Scientist: The target is SH2 domain-containing protein 3C from Percomorphaceae: MTFKFSKDKFWLEPPSENLKKQLDDELRLSGTNLKSHAWYHGPVPWEVAESLVVNHGEFLIRDSRSNHGDFVLTCHWQQKTLHFLIRRTVLQSSETYTRVQYSLEEEAFDSLPALVHFYVGSKAALTQWSGAQIHRPINRTLPLSYLDTAFGTIIGTPSSHGDSLCGQLRMCHRSPASIHKGADLNRDQDETPQAAAGESFLSTPYNIYNLDF

The starting nanobody, numbered sequentially along its chain, is: QVQLQQSGGGLVQAGGSLRLSCAASGRGYSIDVTGWFRQAPGKEREFVGGIDWKDGSITYADSVRGRFTISRDDAKATVYLQMNSLKPEDTAVYYCATVATKSSDDDKYLYTIWGQGTQVTVSS

Structure prediction before any mutation:
Amino acid sequence: MTFKFSKDKFWLEPPSENLKKQLDDELRLSGTNLKSHAWYHGPVPWEVAESLVVNHGEFLIRDSRSNHGDFVLTCHWQQKTLHFLIRRTVLQSSETYTRVQYSLEEEAFDSLPALVHFYVGSKAALTQWSGAQIHRPINRTLPLSYLDTAFGTIIGTPSSHGDSLCGQLRMCHRSPASIHKGADLNRDQDETPQAAAGESFLSTPYNIYNLDF
Amino acid sequence: QVQLQQSGGGLVQAGGSLRLSCAASGRGYSIDVTGWFRQAPGKEREFVGGIDWKDGSITYADSVRGRFTISRDDAKATVYLQMNSLKPEDTAVYYCATVATKSSDDDKYLYTIWGQGTQVTVSS
């Protein structure tokens, strides 16, 4: 069942300030924590993601439901919505140390934030076949803690058995130029100042997911 | 879930011909594009030619246009590379690659699958 905004019912009261605080707490986490990046939407299904990325160059990152531990970059490019698998590969694992890489076909990165920073900054094509680029993130408006409950998928621990297509390819050896520190585009954070939207009783912009409360 | 099995290749004299095959198998996926690539020793992998399964359009690299022909068999989910008028500089490992869409109720994404590669050696 899909429910939209209604003035004469539940939506005359703003949603719990608790949800707003939970989102803010997540976004204040260290930039090395994926949860601190508002373009990460967690378990949001592909159909919902398609409704969110509607203008040319918009994108988000979500979980892959069929490939646990992997992610999907959903973007809109040239009137189409495209979904690109990002594989997580464990390169090295010990009792005290795990090194992982995230690869989209052409390049590999030490983190999803580094991957996003590289492609947004360079405007490089995500794949040679599509020519697609990412320009503008679509930021989540609900905390991941709530999205995990609403959509029912929890990201497993990073330590997974590596089975990588790119393990032997040159692309897996390549360090992205943007990986070398301080490259935290989400700390620049003015990409979508949604929090300034404040208090509208007549609309619920934070419910971009079309969820029933 | 999609796997590619290549066949064909081998040793042939200059001016000769070979036919390579790339057969796709698996379920839960649809094929969007299949391409042929080659990599000679000490060189980077280069595009040879490709076919779009939706509209059937075919593209060739300039270095092989007129000598190589791509075709497909929809019933076998197989793409062929017919290589004619082979030259020693065509010597390489040839790979097919397929861009596929994972298409299920739970997930949707594009990804590329590579064949295992086959050696083509053109002697003169």
């Amino acid at each position: 069942m899909t429910f939209k905004f209604s003035k004469d019912k539940f939506w005359l009261e703003p949603p719990s300030e608790n949800l707003k605080k939970q989102l803010d707490d997540e976004l204040r986490l260290s930039g090395t924590n994926l949860k601190s990046h508002a373009w990460y939407h967690g378990p949001v299904p592909w159909e919902v993601a398609e409704s969110l990325v509607v203008n040319h160059g918009e994108f988000l990152i979500r979980d892959s439901r069929s490939n646990h531990g992997d992610f999907v970059l959903t973007c809109h490019w040239q009137q189409k919505t495209l979904h690109f698998l990002i594989r997580r590969t464990v390169l090295q694992s010990s009792e005290t140390y795990t090194r992982v890489q995230y690869s989209l076909e052409e390049e590999a990165f030490d983190s999803l934030p580094a991957l996003v920073h590289f492609y947004v900054g360079s405007k490089a094509a995500l794949t040679q076949w599509s020519g697609a680029q990412i320009h503008r993130p679509i930021n989540r408006t609900l905390p991941l803690s709530y999205l995990d409950t609403a959509f029912g998928t929890i990201i497993g621990t990073p330590s997974s058995h590596g089975d990588s297509l790119c393990g032997q390819l040159r692309m897996c050896h390549r360090s992205p130029a943007s990986i070398h520190k301080g490259a935290d585009l989400n700390r620049d954070q003015d990409e979508t100042p949604q929090a300034a939207a404040g208090e509208s009783f007549l609309s619920t912009p934070y419910n971009i997911y079309n969820l029933d409360f | 879930q999609v796997q590619l099995q290549q066949s064909g290749g081998g040793l042939v004299q200059a001016g000769g011909s070979l036919r390579l095959s790339c057969a796709a198998s698996g379920r839960g996926y649809s094929i969007d594009v299949t391409g042929w690539f080659r990599q000679a020793p000490g060189k980077e992998r280069e595009f040879v030619g490709g076919i779009d399964w939706k509209d059937g359009s075919i593209t060739y690299a300039d270095s092989v246009r007129g000598r190589f022909t791509i075709s497909r068999d929809d019933a076998k989910a197989t793409v062929y590379l017919q290589m004619n008028s082979l030259k020693p500089e065509d010597t390489a490992v040839y790979y097919c690659a397929t861009v596929a869409t994972k298409s299920s109720d739970d997930d949707k994404y594009l990804y590329t699958i590579w064949g295992q590669g086959t050696q083509v050696t053109v002697s003169s």

Colleague: Every structure and binding effect here is computed, and none is measured.

Scientist: Would the binder mutation D107R, in CDR3, hurt its grip?

Colleague: Yes, predicted binding weakens sharply. The aspartate forms a salt bridge with target R62 and hydrogen bonds with the S64–S66 loop. Arginine probably brings the wrong charge and too much bulk, and the variant finds no reliable pose.

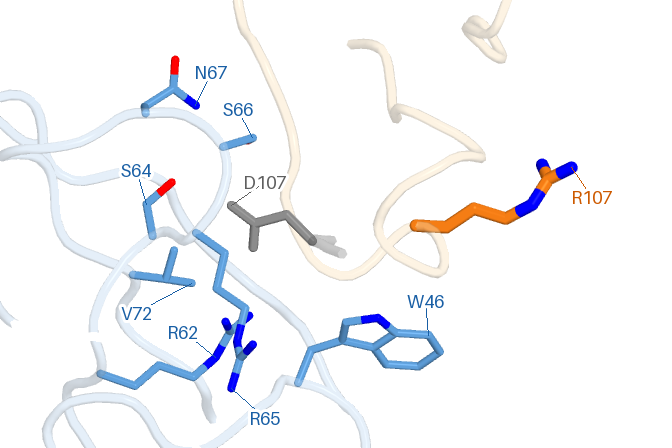
D107R on the earlier pose, with the old side chain gray, the new one orange, and target residues including R62, S64 and S66 blue. Each close-up shows one of several predicted models, with close polar atoms joined by dashes; only those that persist from model to model count as bonds in the text.

Scientist: Is Y111R, in CDR3, a gain, a loss or neutral?

Colleague: A predicted gain, and it is kept. Tyrosine only grazes target L85 and R87, whereas arginine rests against L85. That packing may outweigh the nearby positive charge of R87.

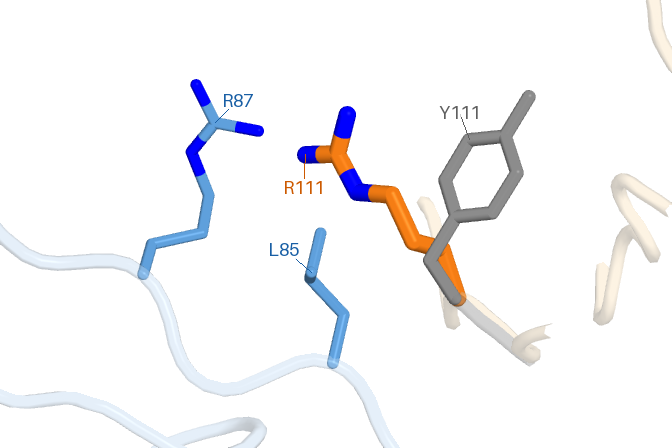
Y111R beside target L85 and R87.

Scientist: Would D107T disrupt binding?

Colleague: Yes, severely, in the prediction. No dependable pose emerges. Threonine can form hydrogen bonds, but cannot replace the salt bridge to target R62.

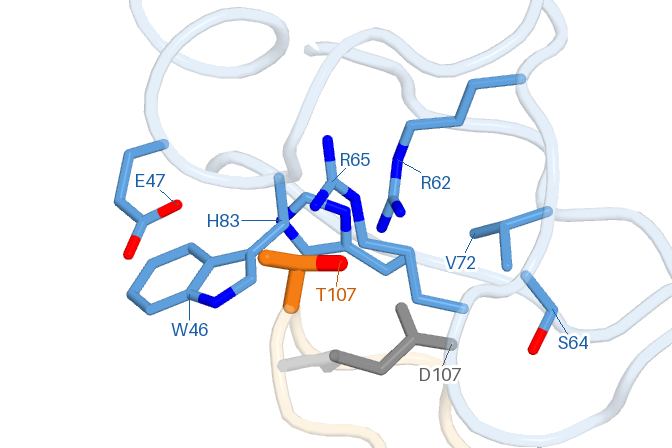
D107T on the earlier pose, with target R62, S64 and R65.

Scientist: With D107S, would binding suffer?

Colleague: Yes, predicted binding suffers greatly, again without a trustworthy pose. Serine is small, so losing the carboxylate that engages target R62 seems a likelier cause than crowding.

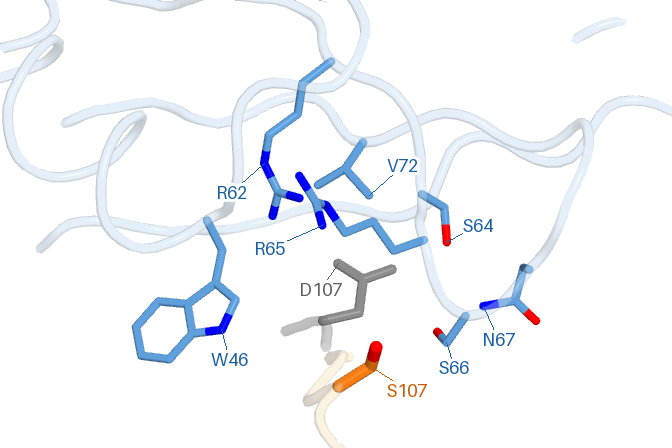
D107S on the earlier pose, with target R62, S64 and S66.

Scientist: After Y109W, in CDR3, does binding go down?

Colleague: No, predicted binding rises substantially, making this the best design so far. Tryptophan retains tyrosine's hydrogen bond to target N67 and packing against N67, V72, H83 and L85, and adds a hydrogen bond to S66. The broader ring may cover this patch better. The pose also shifts, bringing binder R27, Y29 and S30 against target D190, P193 and A196.

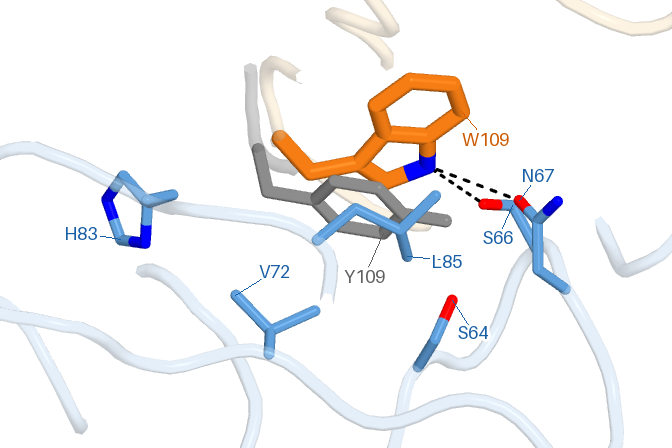
Y109W with target S66, N67, V72, H83 and L85, the old binder overlaid on the new pose.

Scientist: Is D32E, in CDR1, favourable?

Colleague: No, it is predicted to be unfavourable. A hydrogen bond to target S200 gives way to contact with A196, and binder V33 and A97 lose target W129. With charge unchanged, the extra length is the likely problem.

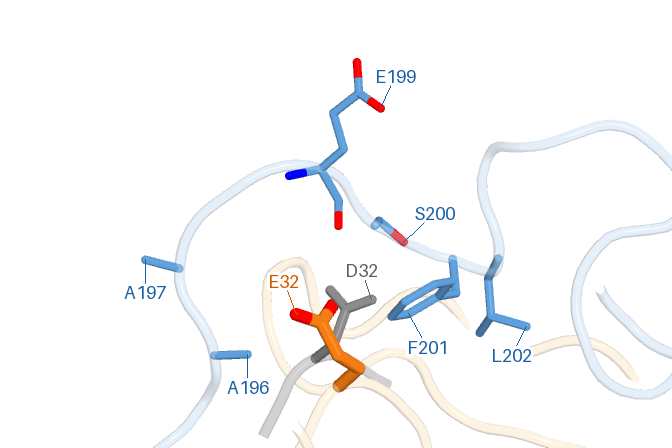
D32E near target A196 and S200.

Scientist: Would V33I, next door, hurt the grip?

Colleague: Yes, it is expected to weaken binding. Valine lies against target W129 and L202, while isoleucine holds no lasting contact. Binder W114 also loses its hydrogen bond to target E105. The larger branched shape may fit poorly.

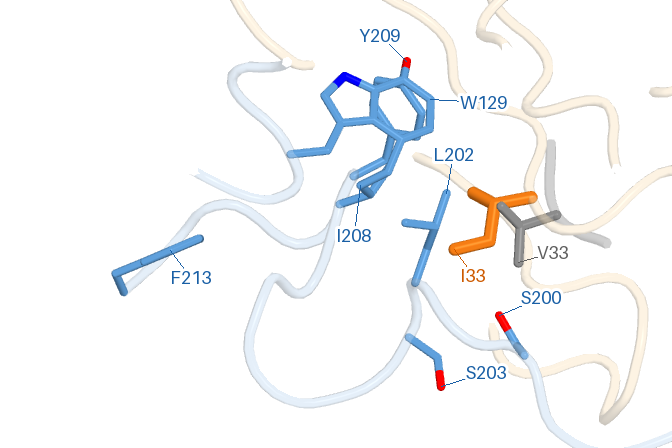
V33I near target W129 and L202.

Scientist: How would you label K54R in CDR2, combined with S103Y and L110Q in CDR3?

Colleague: Neutral by prediction, so they are not kept. Binder position 54 loses a hydrogen bond to the backbone of target G198, and 103 makes no stable contact either way. Binder Q110 loses target F201 but preserves packing against F84 and backbone hydrogen bonds with H83 and L85. The pose shifts, releasing binder R27, Y29 and S30.

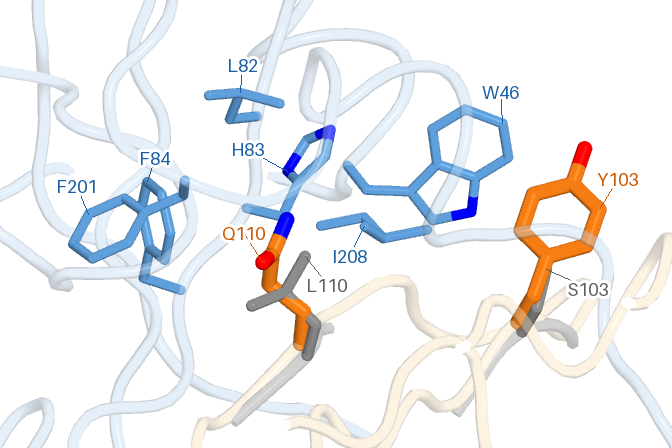
L110Q and S103Y with target W46, H83, F84 and F201.

Scientist: Would S104G, in CDR3, disrupt binding?

Colleague: Yes, modelled binding weakens. The backbone hydrogen bond to target W46 survives, but contacts elsewhere go, including binder A97 with target W129. Glycine may make the loop too flexible.

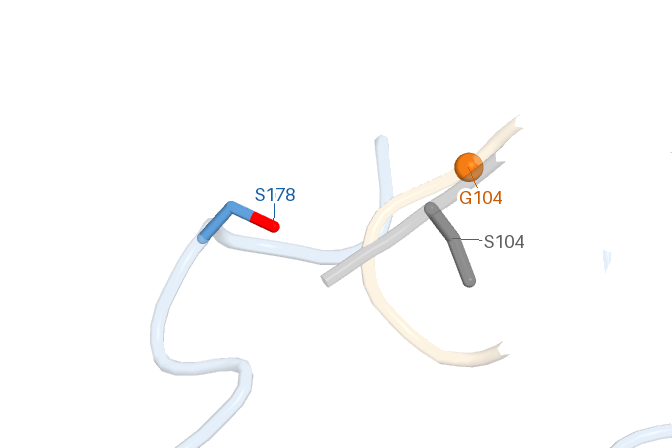
S104G with target S178.

Scientist: With D105N, one residue along, would binding suffer?

Colleague: Yes, it is predicted to. The aspartate's backbone hydrogen bonds to target W46, whereas asparagine only skims W46 and E47. Since the lost bond comes from the backbone, the side chain may act indirectly through loop shape.

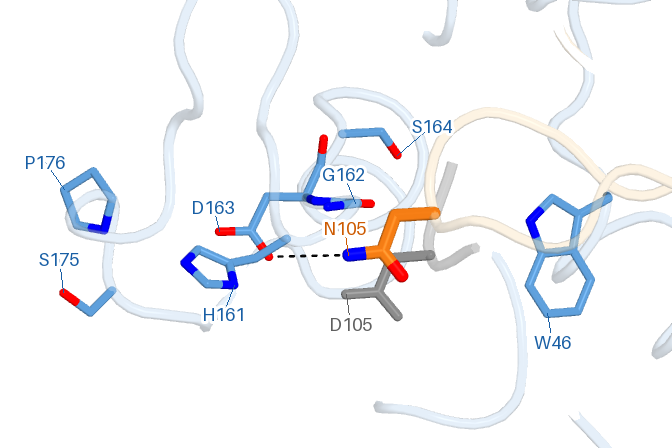
D105N with target W46, H161 and D163.

Scientist: After T112Q, in CDR3, does binding go down?

Colleague: Yes, computed binding drops steeply. Glutamine still touches target W129 and even adds a hydrogen bond to E105, while binder W114 loses target Q128. These contacts do not explain so large a drop.

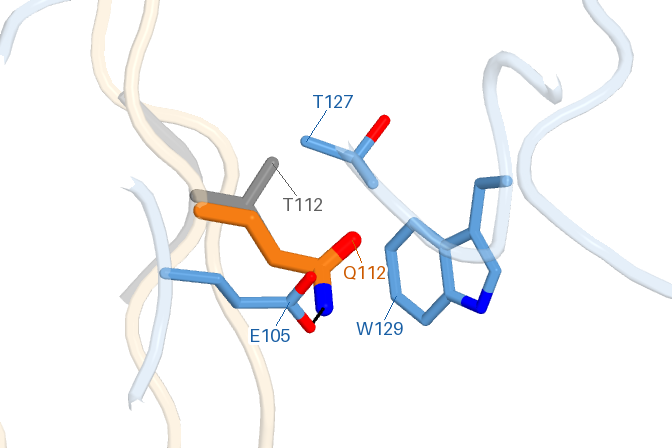
T112Q with target E105, T127 and W129.

Scientist: Is I31W, in CDR1, a favourable change?

Colleague: No, the prediction is strongly unfavourable. Isoleucine sits against target P193 and pairs its backbone with Q194 and A196. Tryptophan keeps none of this and the pose moves, suggesting the ring is too bulky.

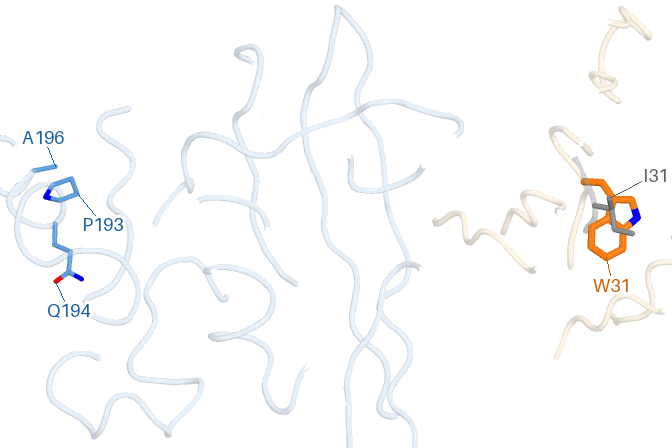
I31W with target P193, Q194 and A196.

Scientist: Would Y29N and D32E in CDR1, plus T59I in CDR2, hurt the grip?

Colleague: Yes, predicted binding weakens. Binder position 29 loses target P193, 32 loses its hydrogen bond to S200, and 59 loses a glancing contact with F213. The pose shifts too. D32E is unfavourable alone and may contribute, but the others' shares are unknown.

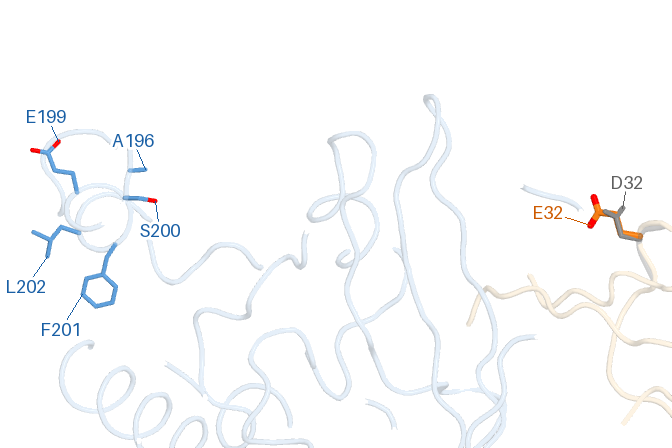
D32E with target A196, S200 and L202.

Scientist: Gain, loss or neutral for V33K in CDR1 with A97I and L110Q in CDR3?

Colleague: A predicted gain, and all three join the best design so far. Binder K33 and I97 still touch target W129, and Q110 keeps its backbone pairing, though target L202 and F201 are released. In the shifted pose, binder R27, Y29 and S30 lose their contacts, while framework F37 and F47 gain target Q128 and W129 respectively. Better enclosure of W129 may be the benefit, but no single mutation can take the credit.

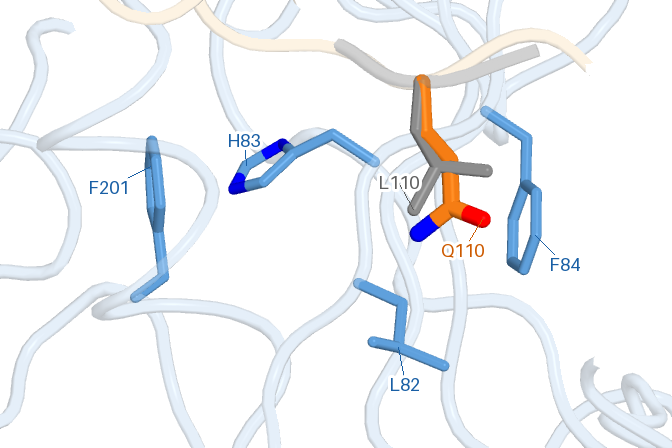
L110Q with target L82, H83, F84 and F201.

Scientist: Would G35P in CDR1, with D105M and D106N in CDR3, disrupt binding?

Colleague: Yes, modelled binding declines. Proline makes fuller contact with target W129, but binder I97 loses it. Binder M105 retains the backbone bond to target W46, and 106 stays peripheral. Disturbed packing or the removal of two negative charges could be responsible.

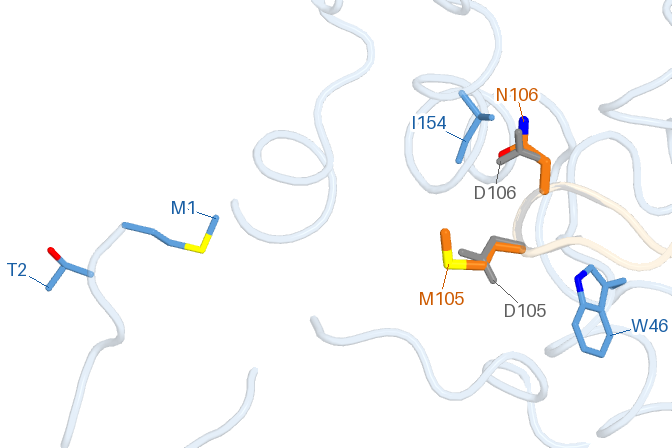
D105M and D106N with target M1, T2, W46 and I154.

Scientist: With S104M, K108Y and W109I together in CDR3, would binding suffer?

Colleague: Yes, heavily, by prediction. The pose shifts, and binder M104 lacks the backbone bond to target W46. Tyrosine at 108 still meets target W46 and H83 but forfeits lysine's salt bridge to E50. Isoleucine at 109 keeps target V72 and L85 while losing S66, N67 and H83. Any of these losses could matter.

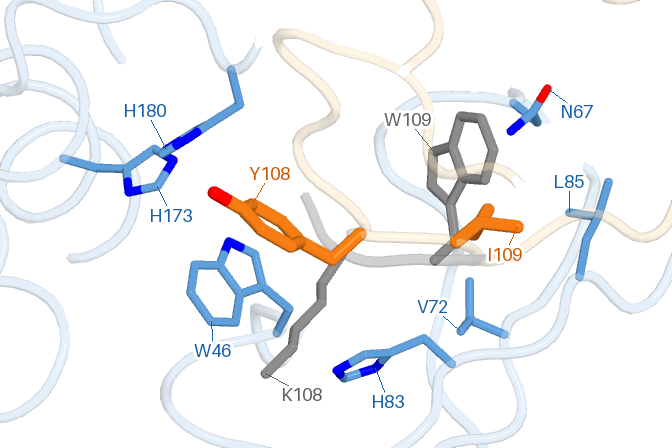
W109I and K108Y with target W46, V72, H83 and L85, the old binder overlaid on the new pose.

Scientist: After D107G, does binding go down?

Colleague: Yes, predicted binding falls sharply. Glycine gives up the whole network with target R62 and S64–S66. Binder D105 and D106 pick up hydrogen bonds there in a shifted pose, but apparently cannot compensate.

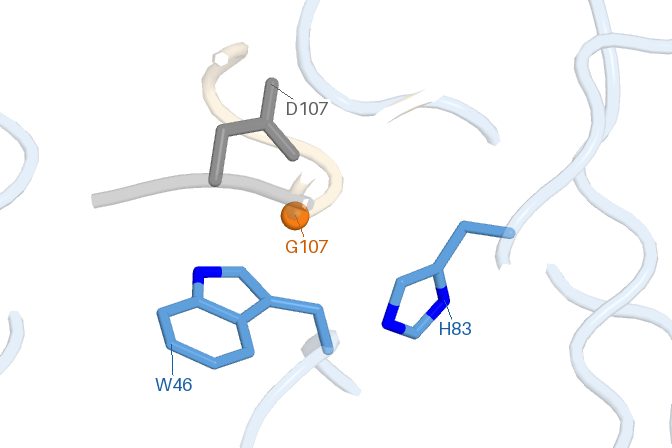
D107G with target W46 and H83, the old binder overlaid on the new pose.

Scientist: Is W109T favourable?

Colleague: No, it is predicted to be very unfavourable. The binder adopts a different pose, with threonine touching target V72, H83, F84 and L85 but missing S66 and N67. It is probably too small to span both the strands and the loop.

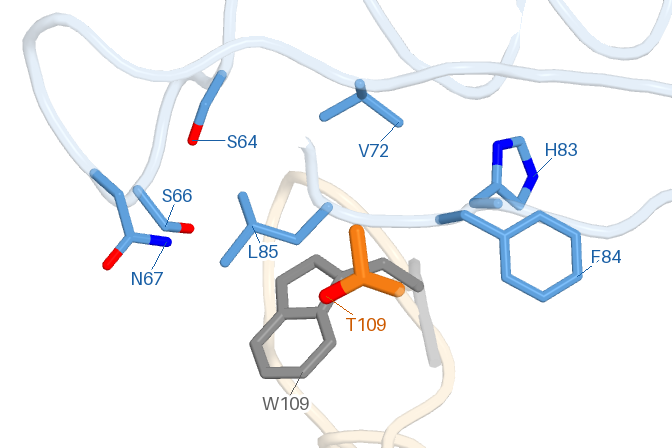
W109T with target S66, N67, V72, H83 and L85.

Scientist: Which design is best overall?

Colleague: The one carrying V33K, A97I, Y109W, L110Q and Y111R, which has a confidently modelled interface and is predicted to bind far better than the start: QVQLQQSGGGLVQAGGSLRLSCAASGRGYSIDKTGWFRQAPGKEREFVGGIDWKDGSITYADSVRGRFTISRDDAKATVYLQMNSLKPEDTAVYYCITVATKSSDDDKWQRTIWGQGTQVTVSS

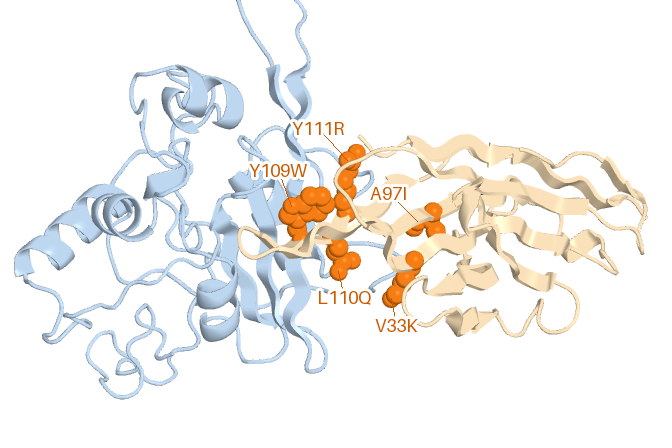
The final complex, with the target pale blue, the binder pale orange and the mutated side chains as orange spheres.

Scientist: What does this target want from a binder?

Colleague: The predictions favour an interface led by CDR3. Binder position 107 wants aspartate, whose carboxylate engages target R62 and the S64–S66 loop. At 109, tryptophan does best of those tried, reaching from that loop to target V72, H83 and L85. Between them, binder K108 pairs with target E50, though it is never changed alone. Position 110 bonds through its backbone and accepts leucine or glutamine, while 111 prefers arginine to tyrosine beside target L85.

A second patch surrounds target W129 with nonpolar surface from binder F37, F47, I97 and V99, joined by K33. Nearby, binder T112 and W114 meet target E105.

The predictions argue against replacing binder D107, shrinking W109 or putting glutamine at 112. They also disfavour I31W, and even the modest mutations D32E, V33I, S104G and D105N, in the design where each is tried.